# Editing a nanobody against a cupin domain protein

The starting design is a 125-residue nanobody that meets a mostly loop-covered face of its target, a cupin type-2 domain-containing protein from Burkholderiaceae. All structures and outcomes here are computed rather than measured, so they may be mistaken.

Target: MLIQWDDLPQGSAPRPGMSRKTVCGEQMSAMWVETSPATVFDGRLHHHPHEQMLLVIDGTVSVQIEDDVVHAEPGQLVYFRPMSRHAVVGVGPQGARYYELSAPARIDQLPGWVAGSALRY

Starting nanobody: QVQLQESGGGLVQAGGSLRLSCAASGRTFRIIAMGWFRQAPGKEREFVATILRYTGISYYTDSVKGRFTISRDNAKNTVYLQMNSLKPDDTAVYYCAALAIFDYETGSFSQKFYWGQGTQVTVSS

Co-folded model of the target and the binder:
């Protein structure tokens, strides 16, 4: 089944200039993120039991993993072990578009789910 | 369409236990998570516990951690909430919830939450 992101409702948008949409399957989920260069990140590291990957489509994404910061370019993939402390800490001067893939599924990212966040700080 | 049928509510003394059950029915859905929410008089509905269908991973609100246990029977599309060491502050209407994906009748992708009618839990001091 082909998923059209334009047909899906917006998820939570915790920061100005950010757009997020999530699709949950039976065992994994994908989140599509678009940011403007004006989006400000608070830098708060979080962790969760989900294994996660971040794939950059456009722009650059700066990610902190534990004590390291990496700068991901289009086509590059960032891997997060379960329970690793991490955060997106910035995007490049043109903003960014990227996926976050998670297993198991991040049902807490769906709009209308009032269970709170699976993120821990 | 998903229908949720709750049972097991009632009146109990503080320190007592109750077990809530919720069965999901309907044939045009894929349930990926089930859970429990509660609403006390004059308060907003709050999350209590959720369990993922495939992994069995569960999440709890802090105030029930260690006292409540969520479990599932996937063959029956049923979720349970074992509530131990009940306190008067646990008094609320408890709602079953299910997250369903895909509408198999239309072949369209959807992500919808379904809610039960609620069951009253009253904990006396």
């Amino acid at each position: 089944m082909l998923i059209q992101w334009d047909d899906l409702p917006q998820g939570s948008a915790p920061r100005p200039g950010m757009s997020r949409k999530t699709v949950c399957g039976e065992q994994m989920s994908a989140m599509w993120v678009e940011t403007s260069p004006a989006t400000v990140f608070d830098g708060r590291l979080h962790h969760h039991p989900h294994e996660q990957m971040l794939l950059v489509i456009d722009g650059t994404v700066s990610v902190q993993i534990e004590d390291d910061v990496v700068h991901a370019e289009p086509g590059q993939l960032v891997y997060f072990r379960p329970m690793s402390r991490h955060a997106v800490v910035g995007v490049g001067p043109q903003g960014a578009r990227y996926y976050e893939l998670s297993a198991p599924a991040r049902i807490d990212q769906l709009p209308g789910w009032v269970a709170g966040s699976a993120l821990r700080y | 369409q998903v229908q949720l049928q709750e049972s097991g509510g009632g009146l109990v003394q503080a320190g007592g236990s109750l077990r809530l059950s919720c069965a999901a029915s309907g044939r045009t859905f894929r349930i990926i998570a089930m859970g429990w929410f509660r609403q006390a008089p004059g308060k907003e509905r709050e999350f209590v516990a959720t369990i993922l269908r495939y992994t069995g991973i569960s999440y709890y609100t802090d105030s029930v951690k260690g006292r409540f246990t969520i479990s599932r029977d996937n063959a029956k599309n049923t979720v349970y909430l074992q509530m131990n060491s009940l306190k008067p502050d646990d008094t609320a209407v408890y709602y079953c919830a299910a997250l369903a994906i895909f509408d198999y009748e239309t072949g369209s992708f959807s992500q919808k939450f379904y809610w039960g009618q609620g069951t009253q839990v009253t904990v006396s001091s």

Numbering runs sequentially along each chain, without an antibody scheme. The binder's CDR1 lies by target C24 and E26, while CDR2 touches E26, P104, I107 and A118. CDR3 spans the target's N-terminus and T22–C24 strand, and joins framework F37 and CDR2's T50 around target W113. Each trial edits the incumbent, the best design so far.

## Trial 1: I101V

When I101V is modeled, the complex is about as stable as before. In CDR3, isoleucine rests against target G25, whereas the shorter valine only grazes C24. That contact seems to matter little, and the starting design stays.

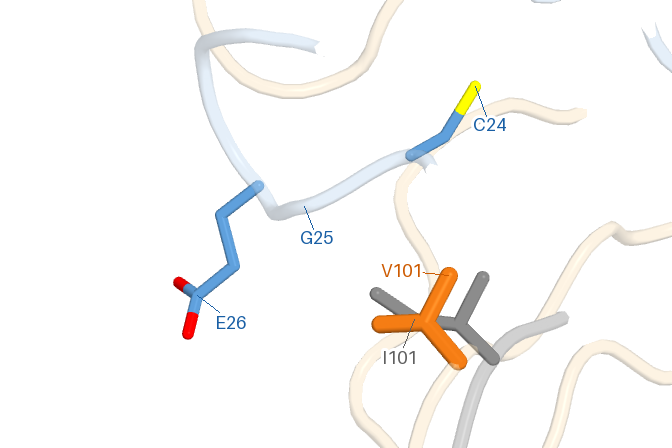
I101V near target C24, G25 and E26, with the old side chain gray, the new one orange and target residues blue. Throughout, dashed lines are the polar contacts of just the one model drawn; the discussion ignores those that don't recur across predictions.

## Trial 2: T50W, I101L and Q111W

In a word, the prediction for T50W, I101L and Q111W is worse. The variant cannot be placed reliably. In the incumbent, T50 touches target W113, I101 touches G25, and CDR3's Q111 hydrogen-bonds to the backbone of T22 and C24. The bulky tryptophans may crowd these sites.

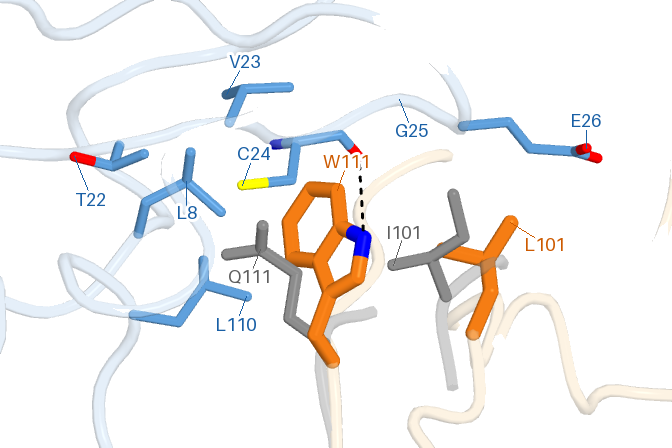
Q111W and I101L beside target T22–E26 and L110.

## Trial 3: A33L, T50A and F113W

Carrying A33L, T50A and F113W, the binder is predicted to match the incumbent. CDR1's new L33 reaches target I107 and W113, while binder positions 50 and 113 keep touching that tryptophan. Binder Y59 gains contact with it, but F37 loses it and L99 leaves I107. The gains and losses may cancel, and the edits are dropped.

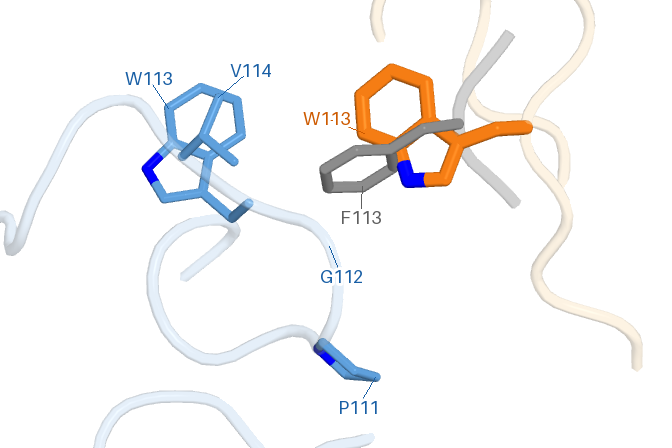
Binder F113W beside target P111, G112, W113 and V114.

## Trial 4: I32V, A33G and F102D

The I32V, A33G and F102D variant's predicted affinity sinks below the incumbent's, and its placement is uncertain. Previously, binder I32 lay against target C24 and E26, A33 grazed I107, and CDR3's F102 touched M1. Trimming nonpolar surface and putting a charge beside methionine could both hurt.

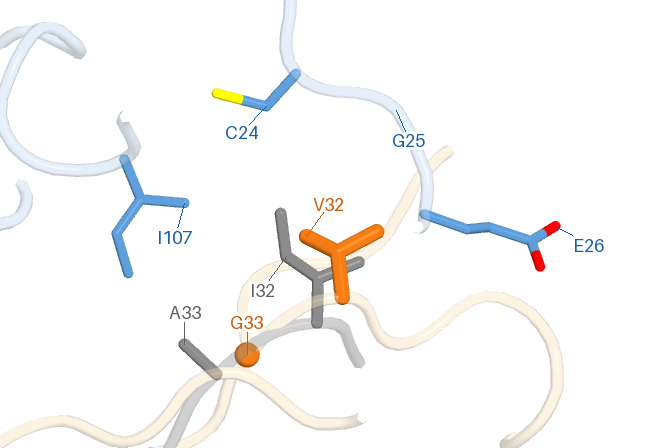
I32V and A33G near target C24, G25, E26 and I107.

## Trial 5: F109Y and F113K

With F109Y and F113K, the binder is predicted to hold the target more tightly. Y109 keeps phenylalanine's contacts with target M1, I3 and V23, adds L8, and hydrogen-bonds to the C24 backbone, which binder Q111 releases. K113 still lies along target W113 and adds a bond to the G112 backbone.

Both side chains pair a nonpolar body with a polar tip, which plausibly suits greasy patches edged by exposed backbone. The pair is carried forward, with neither edit separately credited.

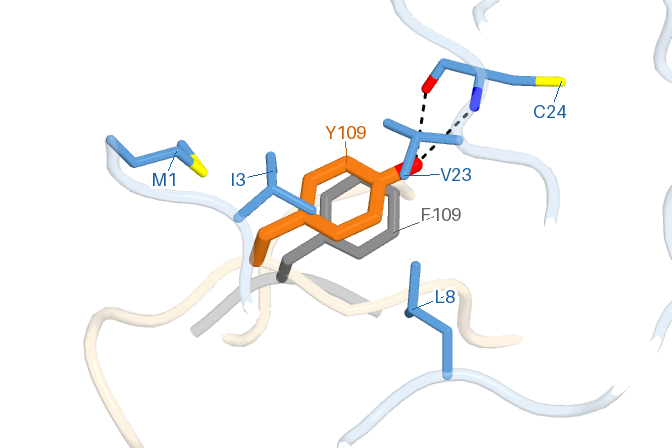
F109Y among target M1, I3, L8, V23 and C24.

## Trial 6: T55V and Q111H

Modeling T55V with Q111H greatly destabilizes the complex, leaving no dependable pose. In the incumbent, CDR2's T55 only brushes target P104, while Q111 bonds to the T22 backbone and touches L110. Histidine may be unable to copy glutamine's reach, and valine removes a hydroxyl, so either could be responsible.

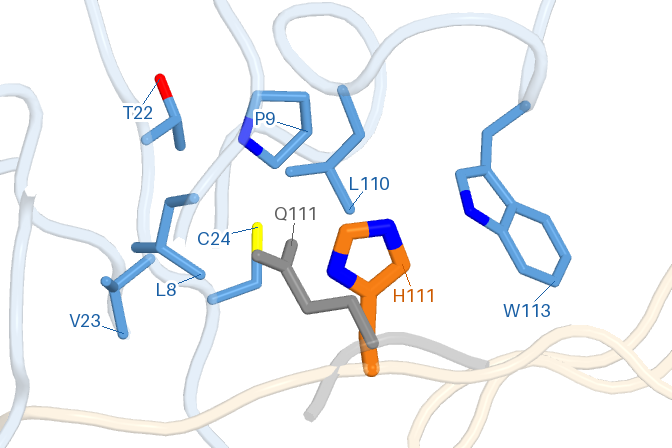
Q111H, laid onto the earlier design's pose, near target T22, V23, C24 and L110.

## Trial 7: I32P and Y109P

The one-word forecast for I32P with Y109P is worse. P32 keeps isoleucine's contact with target E26 and adds G25. P109 retains M1 and I3 but gives up L8, V23 and the C24 bond. Binder T50 gains a bond to the target's W113 backbone and L99 reaches L110, apparently too little compensation.

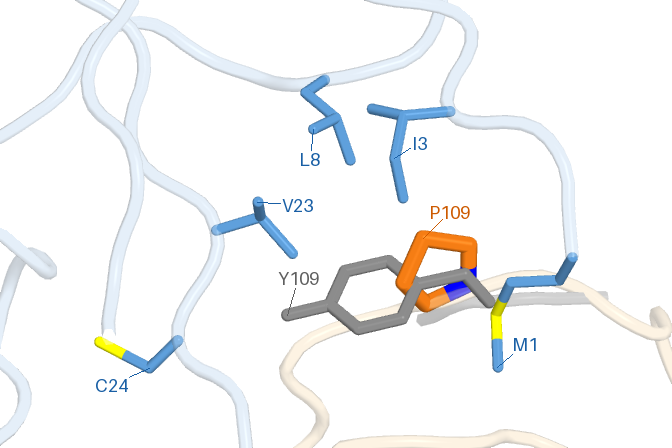
Y109P by target M1, I3, L8, V23 and C24.

## Trial 8: I32M, Y54D and Y109V

Bearing I32M, Y54D and Y109V, the binder forms a weaker predicted interaction, with no trustworthy placement. Binder I32 and CDR2's Y54 had both touched target E26, the tyrosine also hydrogen-bonding to it. Aspartate there might repel the glutamate, and valine at 109 lacks tyrosine's reach and hydroxyl.

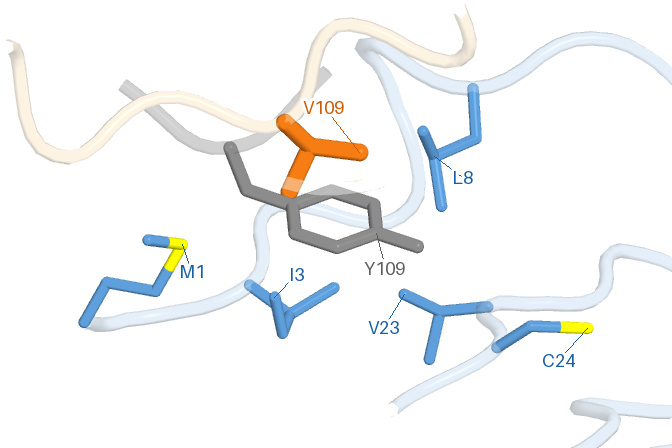
Y109V near target M1, I3, L8, V23 and C24.

## Trial 9: Y54K, I101L and Y109L

Predicted affinity for the Y54K, I101L and Y109L variant falls below the incumbent's. Despite its opposite charge, K54 merely touches target E26, losing tyrosine's hydrogen bond. L101 preserves the G25 contact. L109 meets M1 and Q4 but abandons I3, L8, V23 and the C24 bond, suggesting that nonpolar character alone is insufficient there.

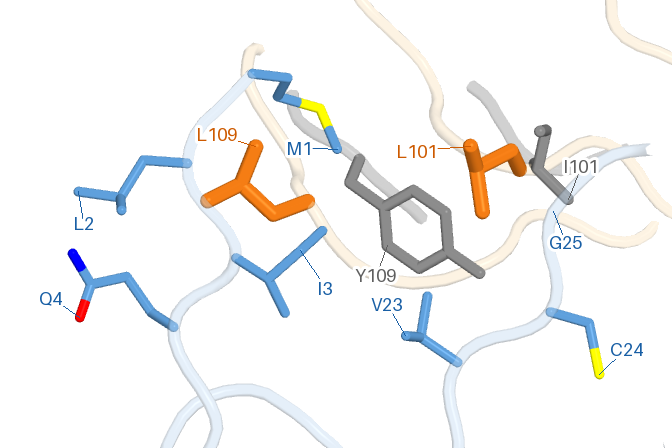
Y109L and I101L beside target M1–Q4 and V23–G25.

## Trial 10: I57F, I101T and S108T

The I57F, I101T and S108T variant is expected to bind more tightly. In CDR2, isoleucine touched only target P104, whereas F57 also covers P49 and H50, rings that suit an aromatic face. T101 trades G25 for a graze of C24, and CDR3's position 108 still just brushes M1.

Elsewhere, binder L52 reaches target A105, T55 reaches Q27 and Y59 bonds to D108, while I32 leaves E26. F57 looks the likeliest contributor, but is never isolated. All three edits are kept.

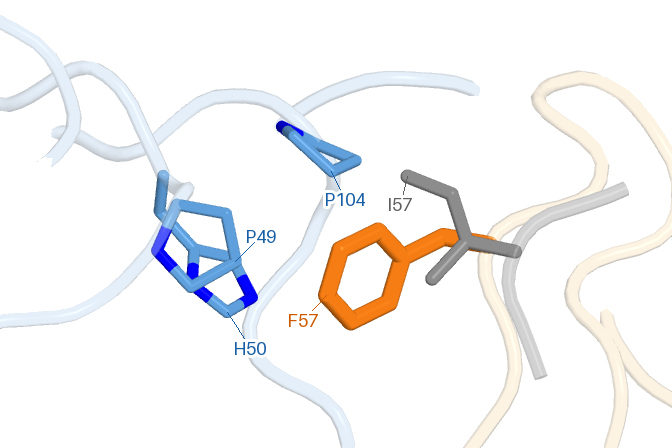
I57F against target P49, H50 and P104.

## Trial 11: T55V and F102M

When T55V and F102M are modeled, the complex is far less stable and its arrangement unresolved. Binder T55 had touched target Q27 and P104, and F102 had touched M1. T55V appears in trial 6's large drop too, hinting that the hydroxyl matters, though it has a companion edit each time.

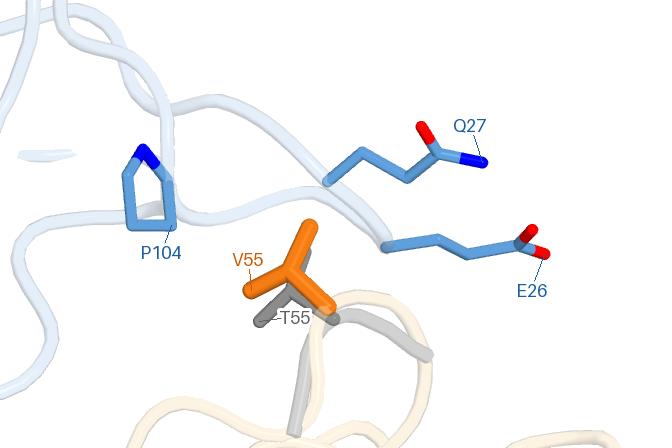
T55V, laid onto the earlier design's pose, near target E26, Q27 and P104.

## Trial 12: T50I, T55I and F57Y

Summed up in a word, T50I, T55I and F57Y are predicted to be worse. I50 adds target I107 but loses threonine's hydrogen bond to W113, and binder A97 loses contact with that tryptophan. I55 and Y57 keep their predecessors' contacts, while I32 regains E26 and L52 reaches P104. Removing the threonine hydroxyls may cost more than the added packing returns.

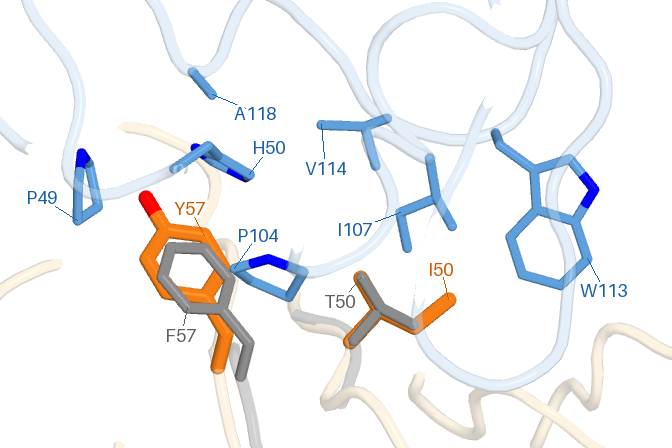
F57Y and T50I near target P49, H50, P104, I107 and W113.

## Trial 13: L52P

Carrying L52P, the binder makes a stronger predicted interaction and becomes the incumbent. Proline keeps leucine's contact with target I107 but drops A105. Binder T55 stops nestling against Q27, and Y59 loses a bond to H50.

These losses do not explain the gain. Proline may stiffen CDR2 in a useful shape, and it may help that binder K65 no longer sits near the like-charged target R120.

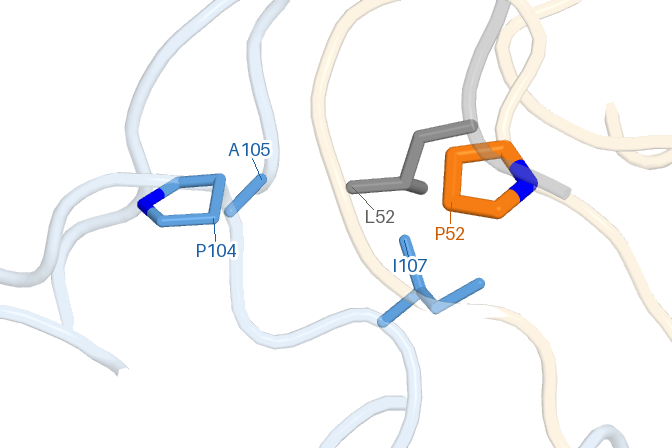
L52P beside target P104, A105 and I107.

## Trial 14: G35R, F57I and D103L

The G35R, F57I and D103L variant's computed affinity drops far below the incumbent's, and no convincing pose emerges. Binder G35 had grazed target W113, and D103 had grazed M1. Arginine may not fit where glycine sat, while F57I removes the ring covering target P49, H50 and P104.

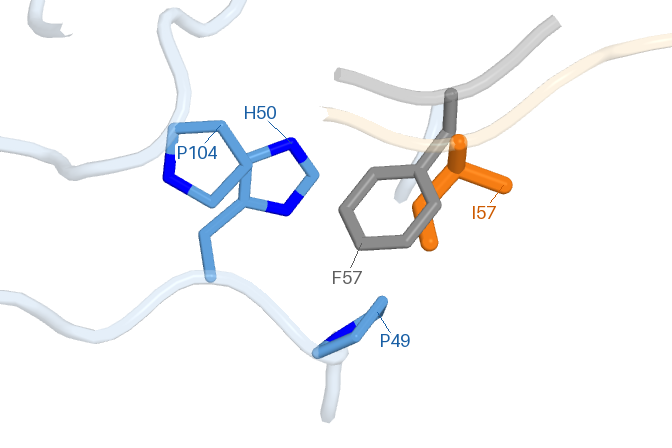
F57I near target P49, H50 and P104.

## Trial 15: I32R, D103R and Y109I

With I32R, D103R and Y109I, the binder is predicted to hold the target far less tightly. R32 turns isoleucine's light touches into packing with target C24 and G25 and a bond to the C24 backbone. R103 finds no steady partner. I109 touches only M1, surrendering I3, L8, V23 and its own C24 bond.

Binder F102 and Y104 also leave M1. Disruption along CDR3 probably outweighs new contacts at positions 32, 33, 55 and 108.

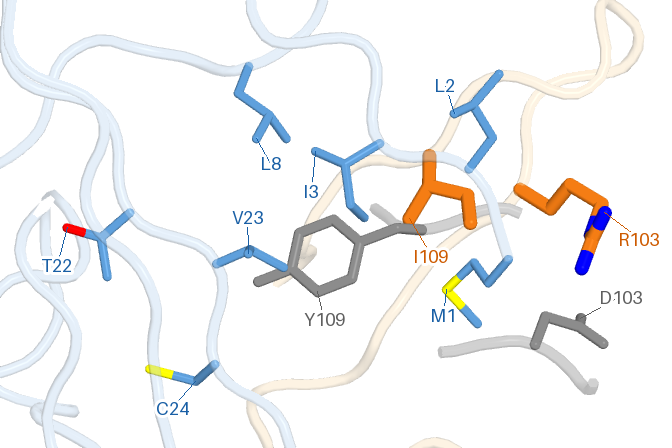
Y109I and D103R near target M1–I3, L8 and T22–C24.

## Trial 16: I32P

Modeled alone, I32P destabilizes the complex. Isoleucine brushes target C24, G25, I107 and L110, while proline brushes only the first two. Binder A33 gains I107, but F102 loses G25, and Y104 loses M1 and its bond to E26. A constrained CDR1 may unsettle neighboring CDR3.

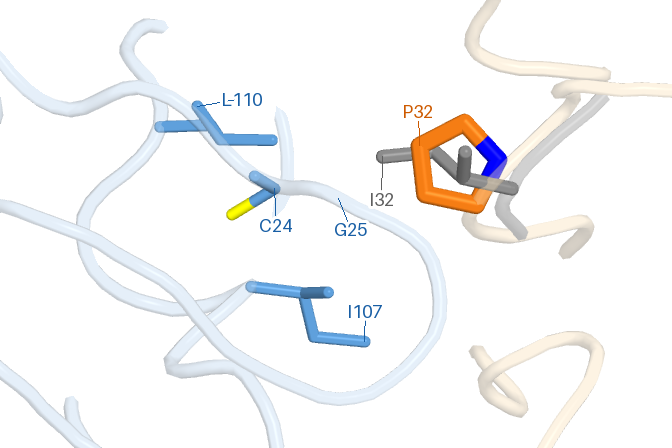
I32P near target C24, G25, I107 and L110.

## What this target wants

The best design comes from trial 13 and carries L52P, I57F, I101T, S108T, F109Y and F113K. It is predicted to bind far better than the start, with moderate confidence in the modeled interface.

Final nanobody: QVQLQESGGGLVQAGGSLRLSCAASGRTFRIIAMGWFRQAPGKEREFVATIPRYTGFSYYTDSVKGRFTISRDNAKNTVYLQMNSLKPDDTAVYYCAALATFDYETGTYSQKKYWGQGTQVTVSS

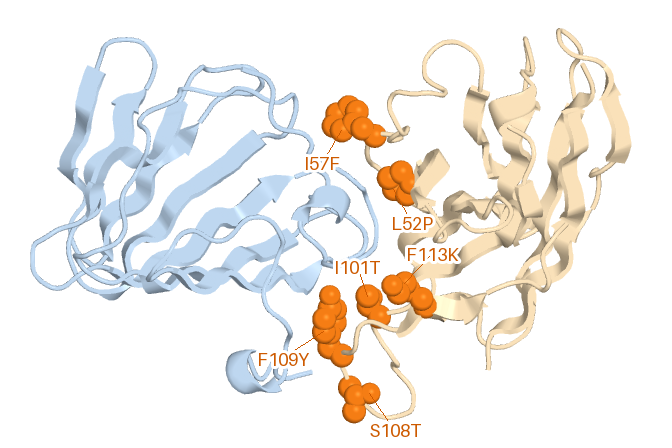
The whole final complex, with the target pale blue, the binder pale orange and side chains that differ from the start as orange spheres.

The predictions favor enclosing target W113 with binder A33, F37, A97, L99 and the stem of K113, plus a small hydrogen-bonding side chain at 50. They favor tyrosine at 109, covering target I3, L8 and V23 while bonding to the C24 backbone, with aromatic F102 and Y104 against M1.

In CDR2, they favor proline at 52 against target I107, phenylalanine at 57 over P49, H50 and P104, and tyrosine at 59 bonding to D108. Threonine at 55 bonds to Q27 in the final model, and Y54 stays beside E26. Position 101 appears tolerant.

The clearest thing to avoid is proline at 32. Designs also fare worse with nonaromatic residues at 109, nonpolar ones at 55, charges at 54, arginine at 35, or replacements for F102 and Q111, though that evidence comes only from combined edits.